Student: Which surface of the target does this nanobody cover?

Tutor: Mostly an extended loop on a SAM-dependent methyltransferase from a Myxococcales bacterium. All the structures and binding outcomes here are predictions, with no experiment behind them.

Student: The target sequence is: MRILTLLARPGLELSEAVTSPDGLPLLGRGTRLTRRHLRLLHGEGVRTLQVEDDPRVEPWEQVPPVPEWQRALDERFAPVEADRRMQALKQAVRAVYTDFLFDLET

The starting nanobody, numbered sequentially rather than by an antibody scheme, is: QVQLQESGGGLVQAGGSLRLSCAASGSISSFNSVGWYRQAPGKQRELVAHSTSSGRIHYADSVKGRFTISRDNAKNTVYLQMNSLKPEDTAVYYCNAVKLVPGGPAEDYWGQGTQVTVSS

Here is the predicted structure of the unmutated complex.
Amino acid sequence: MRILTLLARPGLELSEAVTSPDGLPLLGRGTRLTRRHLRLLHGEGVRTLQVEDDPRVEPWEQVPPVPEWQRALDERFAPVEADRRMQALKQAVRAVYTDFLFDLET
Amino acid sequence: QVQLQESGGGLVQAGGSLRLSCAASGSISSFNSVGWYRQAPGKQRELVAHSTSSGRIHYADSVKGRFTISRDNAKNTVYLQMNSLKPEDTAVYYCNAVKLVPGGPAEDYWGQGTQVTVSS
């Protein structure tokens, strides 16, 4: 599951390696996060983490996968598909979400 | 276990060019990042450039447009082409390689350094 680094807690386990926004390797896959690791990741500007599933993580603490988010956005705007103004709004929402909430900005 | 050895340092006049090489005793394609740091007298070591295994390249602002990092995986060698050199570029240049290790922090490997001196 993908979570915000800001919401990450000690004891979560990385399901993927972590690099800085500049591509510097920081932590390997399978690292069990400590407070020291979280300080490193915050200092390096890491925005999100991929962690192993953990029952302590609430659904609202997660960053949804891109395909799931895209389907939810499409579903939200489906009743107004023919409305040109609502389609412009949909594209603006897509752009903001893509730019600020996913590691695609690295 | 992996050893890194720099070469190509020396004395050069301002505006000149120099090419640094870093030979690795093992495969550089196994590293997640390779690059160059430098340390001037009385200053902290700073990043100059690095190249990732995915092909990303990053330069410090102070060297952008003047320095070019490259690699030759077949020769296990990393290069730093330094053009338009300034006296401020005078430092010991260190080769660095970084490897992701499961379950912990990434591992750093360092060369011994090569002196670059730019005269005015």

In the binder, Asn32 rests on target Pro25, while Arg56 touches target Asp22 and hydrogen-bonds to the Pro21 backbone. Is binding tighter or looser after Asn32 to Asp together with Arg56 to Leu?

Tutor: Tighter, by prediction, so both substitutions are carried forward. Asp32 still rests on Pro25, and Leu56 only grazes target Asp22 and Gly23. These contacts don't explain the gain, and this mutant cannot separate the two changes.

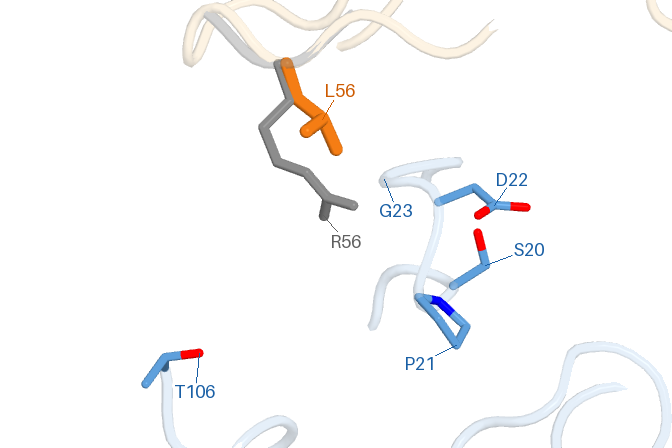
Arg56 to Leu near target Pro21, Asp22 and Gly23, with the old side chain gray, the new one orange and target residues blue. These views use one predicted model apiece and draw its polar contacts as dashes; only those that persist from model to model count as bonds in the text.

Student: Leu100, in the binder's CDR3 loop, lies against target Ala17, Pro25 and Leu27. What does Leu100 to Phe do to affinity?

Tutor: Predicted affinity falls sharply against the best design so far, so leucine stays. No reliable binding arrangement emerges, perhaps because the rigid ring fits this nonpolar patch poorly.

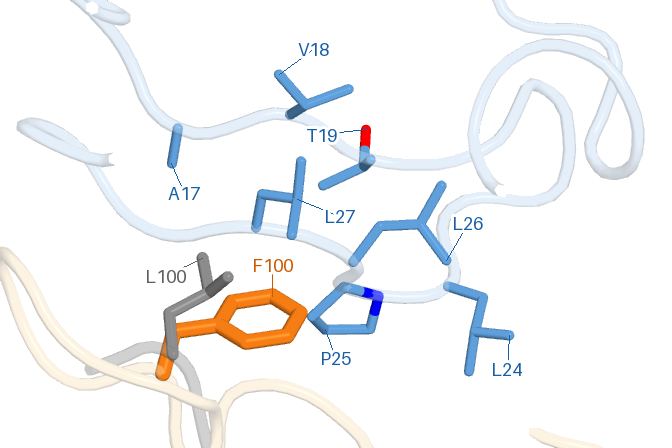
Leu100 to Phe, overlaid on the earlier pose, near target Ala17, Pro25 and Leu27.

Student: Binder Ser33 touches target Pro25. Does Ser33 to Asn strengthen or weaken the complex?

Tutor: It greatly weakens the modelled complex and is dropped. The binder's placement becomes uncertain; there may be too little room for an amide beside the proline.

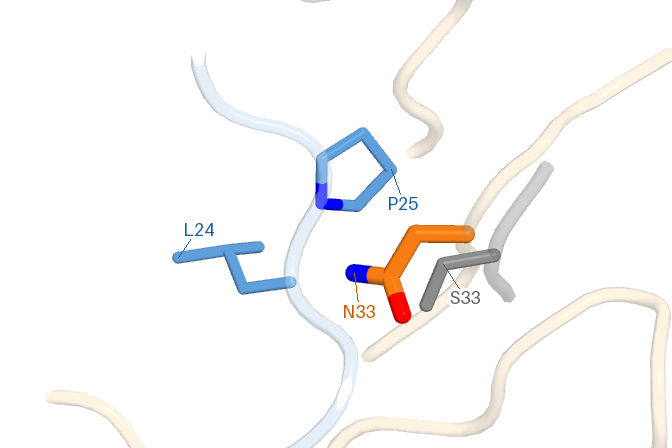
Ser33 to Asn beside target Leu24 and Pro25.

Student: The backbone of binder Gly104 hydrogen-bonds to target Gly28 and Thr31. Is the Gly104 to Ser mutant predicted to bind more strongly?

Tutor: No, it is predicted to bind far more weakly, with no dependable pose, so glycine stays. The loop may need a backbone shape that glycine adopts most easily.

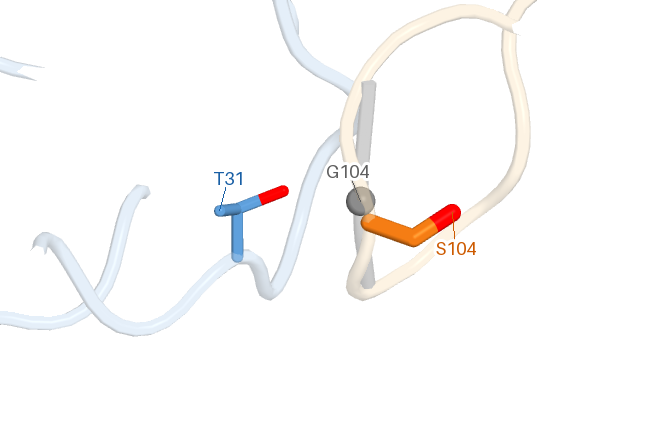
Gly104 to Ser beside target Thr31.

Student: Binder Ala106 sits against target Pro25 and Leu26, sharing a backbone hydrogen bond with the latter. Is Ala106 to Leu worse than the best design so far?

Tutor: Yes, its computed binding is much worse, and alanine stays. The pose is no longer well defined, possibly because leucine crowds a spot where the backbones must come close.

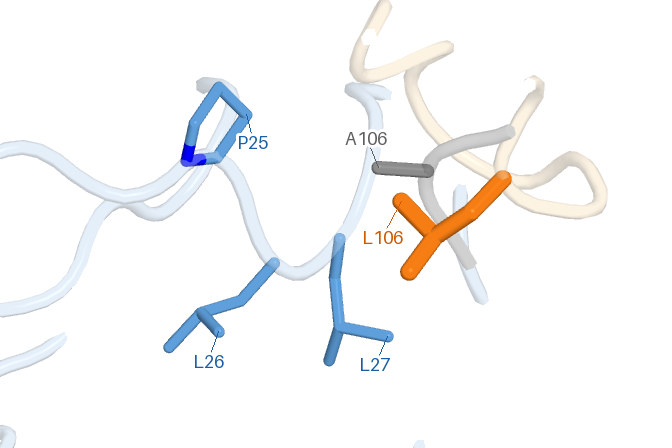
Ala106 to Leu, overlaid on the earlier pose, near target Pro25, Leu26 and Leu27.

Student: Binder Asp32 and Ser33 both touch target Pro25. Tighter or looser after Asp32 to Ser plus Ser33 to Asn?

Tutor: Much looser in the prediction, with no trustworthy pose, so neither is kept. Asn33 does similar harm alone, which leaves the effect of Ser32 unknown.

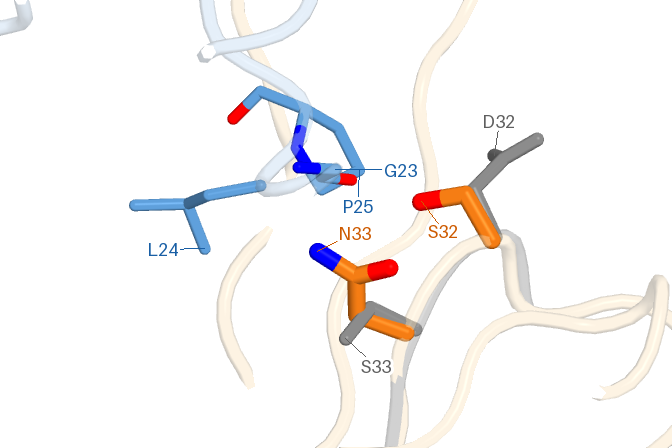
Asp32 to Ser and Ser33 to Asn, overlaid on the earlier pose, near target Gly23, Leu24 and Pro25.

Student: How does Leu100 to Met affect affinity, where the binder meets target Ala17, Pro25 and Leu27?

Tutor: Expected affinity drops steeply, and leucine stays. This mutant also cannot be placed reliably. Methionine and phenylalanine are both hydrophobic, so leucine's compact, branched shape probably matters.

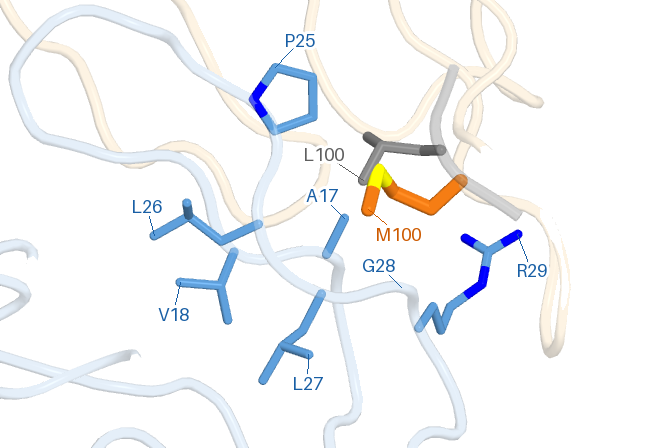
Leu100 to Met near target Ala17, Pro25 and Leu27.

Student: Binder Pro102 only brushes target Arg29. Does Pro102 to Tyr strengthen or weaken the complex?

Tutor: It strengthens the predicted complex and is kept. Tyr102 lies against target Arg29 and Gly30. An aromatic ring is a good partner for arginine, and the added contact likely helps.

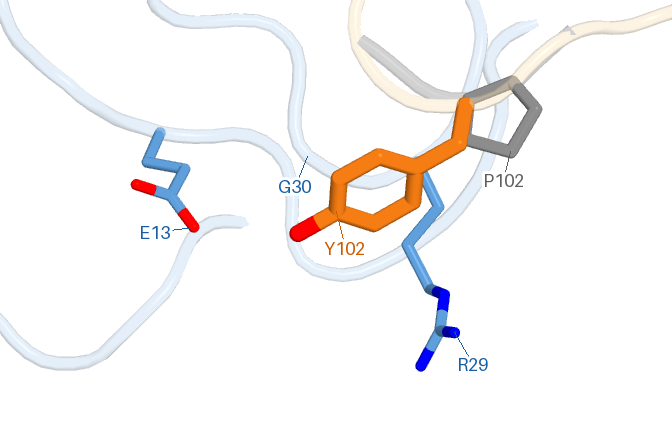
Pro102 to Tyr near target Glu13, Arg29 and Gly30.

Student: Binder Val98 touches target Pro25. Should the Val98 to Arg mutant bind more strongly?

Tutor: Yes, it is predicted to, and it becomes the best design so far. Arg98 contacts target Leu24 and Pro25 and hydrogen-bonds to the Pro25 backbone. Binder His50 also trades contact with target Gly23 for packing against Asp22. Arginine's long stem probably preserves the nonpolar contact while its tip reaches a backbone oxygen.

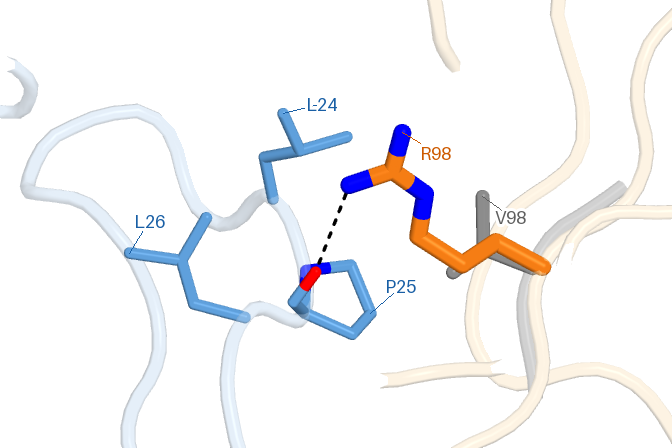
Val98 to Arg near target Leu24, Pro25 and Leu26.

Student: With binder Ser33 still against target Pro25, is Ser33 to Gly worse than this design?

Tutor: Yes, modelled binding is worse, so serine stays. Gly33 hardly reaches Pro25. Taken with asparagine, this suggests that the position needs a side chain, but a small one.

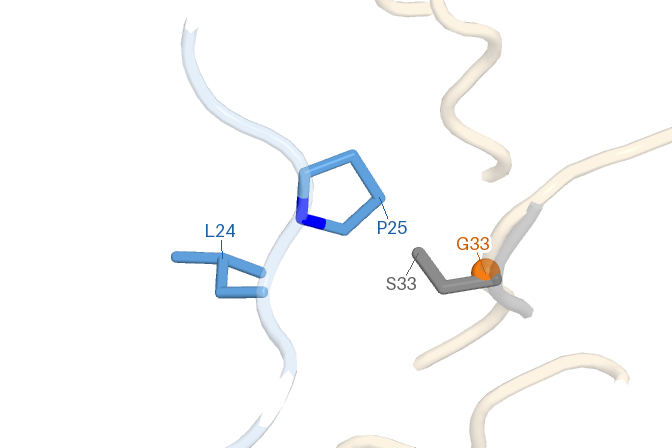
Ser33 to Gly beside target Leu24 and Pro25.

Student: Binder Leu100 touches target Ala17 and Pro25, and binder Tyr102 touches target Arg29 and Gly30. Tighter or looser after Leu100 to Tyr with Tyr102 to His?

Tutor: Looser, as computed, and neither is kept. Tyr100 contacts target Ala17, Pro25 and Leu27 and hydrogen-bonds to Thr19. His102 bonds to the Arg29 backbone but gives up the tyrosine's packing, and binder Asp32 loses contact with Pro25. The lost packing may outweigh the new bonds, though neither substitution can be blamed alone.

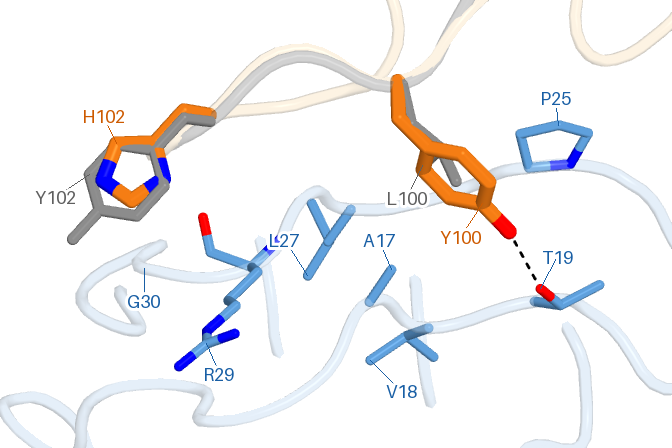
Leu100 to Tyr and Tyr102 to His near target Ala17, Thr19, Pro25 and Arg29.

Student: Binder Leu56 just skims target Gly23. What does reverting Leu56 to Arg do to affinity?

Tutor: It has no discernible effect on predicted affinity, so leucine remains. Arg56 regains its contact with target Asp22 and its bond to the Pro21 backbone, without evident benefit. That hints that Asp32 drives the first mutant's gain, although the design has since changed elsewhere.

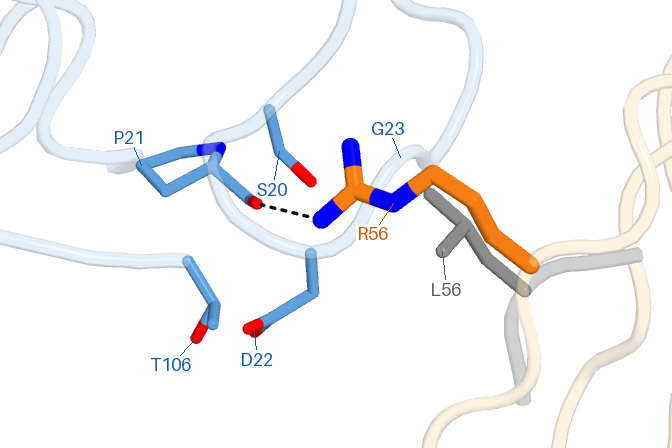
Leu56 to Arg near target Pro21, Asp22 and Gly23.

Student: Binder Gly104 still hydrogen-bonds to target Gly28 and Thr31. Does Gly104 to His strengthen or weaken the complex?

Tutor: It weakens the modelled complex and is dropped. His104 keeps both backbone bonds, so the contacts don't account for the loss. Backbone strain is one possibility.

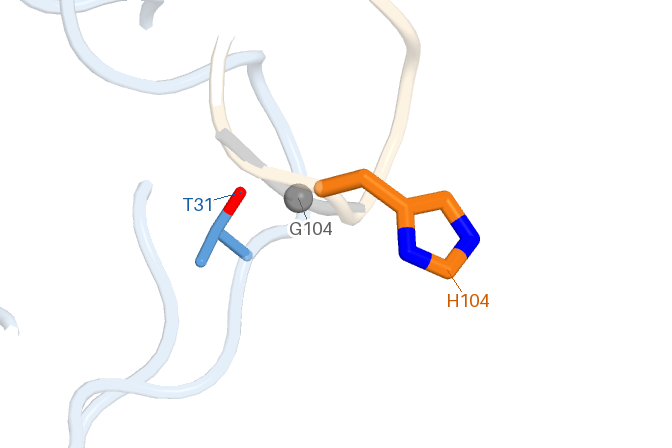
Gly104 to His beside target Thr31.

Student: At the same spot, is Gly104 to Tyr expected to bind more strongly?

Tutor: No, weaker binding is expected, and glycine stays. Again both bonds survive. Serine, histidine and tyrosine differ widely, so their shared drawback may simply be having a side chain here.

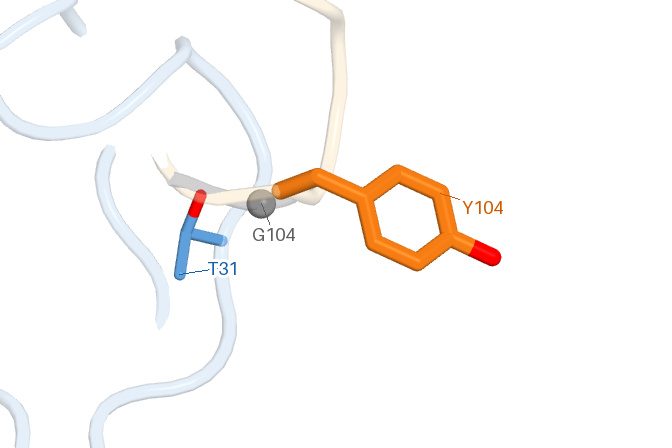
Gly104 to Tyr beside target Thr31.

Student: Binder His58 leans on target Asp22. Is His58 to Tyr worse than the best design so far?

Tutor: No, predicted binding is about equal, and histidine remains. Tyr58 also leans on Asp22, so either ring seems adequate. Nearby, binder His50 shifts its packing from Asp22 to target Gly23, and binder Thr52 loses its contact with Gly23.

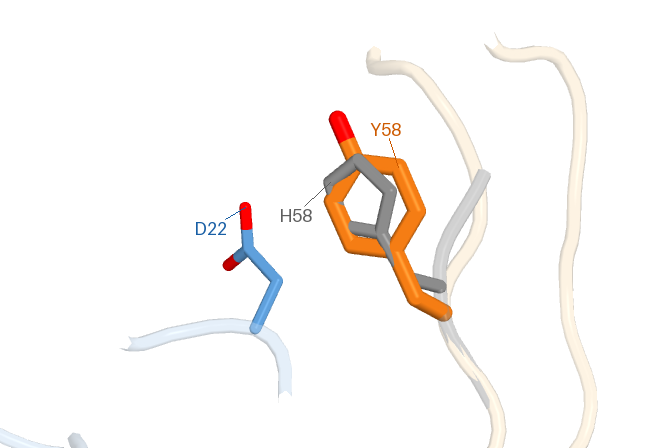
His58 to Tyr beside target Asp22.

Student: Binder Pro105 touches target Leu27. Tighter or looser after Pro105 to Phe?

Tutor: Tighter, by prediction, and it is kept. Phe105 retains Leu27 and reaches Arg36, His37 and Leu40 on a target helix. The ring likely buries surface that proline is too short to cover.

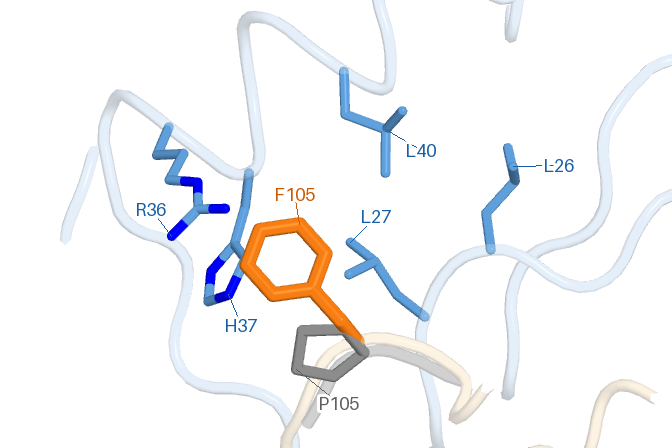
Pro105 to Phe near target Leu27, Arg36, His37 and Leu40.

Student: With that ring against Leu27 and the helix, how does Phe105 to Tyr affect affinity?

Tutor: Computed affinity is essentially unchanged, so phenylalanine remains. Tyr105 touches the same residues, suggesting that the ring does the work and the hydroxyl adds little.

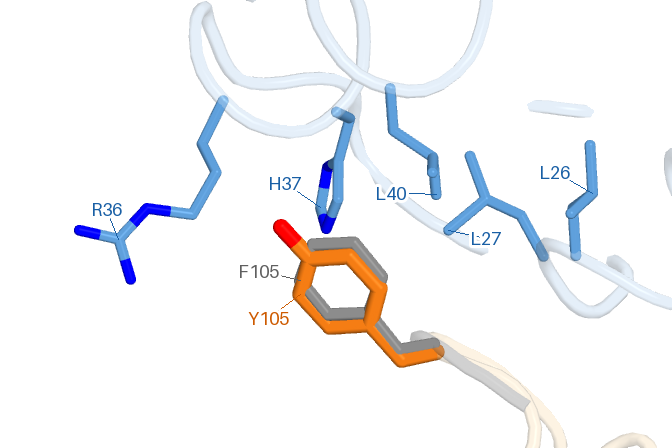
Phe105 to Tyr near target Leu27, Arg36, His37 and Leu40.

Student: Which design is best overall?

Tutor: The one combining Asn32 to Asp, Arg56 to Leu, Val98 to Arg, Pro102 to Tyr and Pro105 to Phe. It is predicted to bind far better than the start, with a confidently modelled interface. Its sequence is: QVQLQESGGGLVQAGGSLRLSCAASGSISSFDSVGWYRQAPGKQRELVAHSTSSGLIHYADSVKGRFTISRDNAKNTVYLQMNSLKPEDTAVYYCNARKLVYGGFAEDYWGQGTQVTVSS

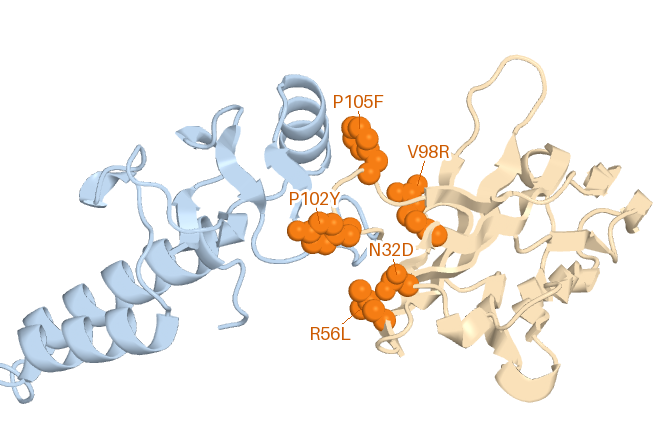
The final complex, with the target pale blue, the binder pale orange and side chains that differ from the start as orange spheres.

Student: So what does this target want from a binder?

Tutor: The predictions favor a CDR3 whose backbone hydrogen-bonds along the target loop, with binder Gly103, Gly104 and Ala106 meeting target Arg29, Gly28 and Leu26. Around target Pro25, they favor a small serine at binder position 33, a branched leucine at 100, an arginine at 98 that reaches the backbone, and probably aspartate at 32. Aromatic rings widen the interface: tyrosine at 102 against target Arg29, and phenylalanine or tyrosine at 105 against the helix.

Binder His50, Thr52 and His58 cover target Asp22 to Leu24, and positions 56 and 58 tolerate the alternatives tried. The predictions argue against a side chain at 104, a bulky leucine at 106, a larger or smaller residue at 33, and trading Leu100 for methionine or phenylalanine.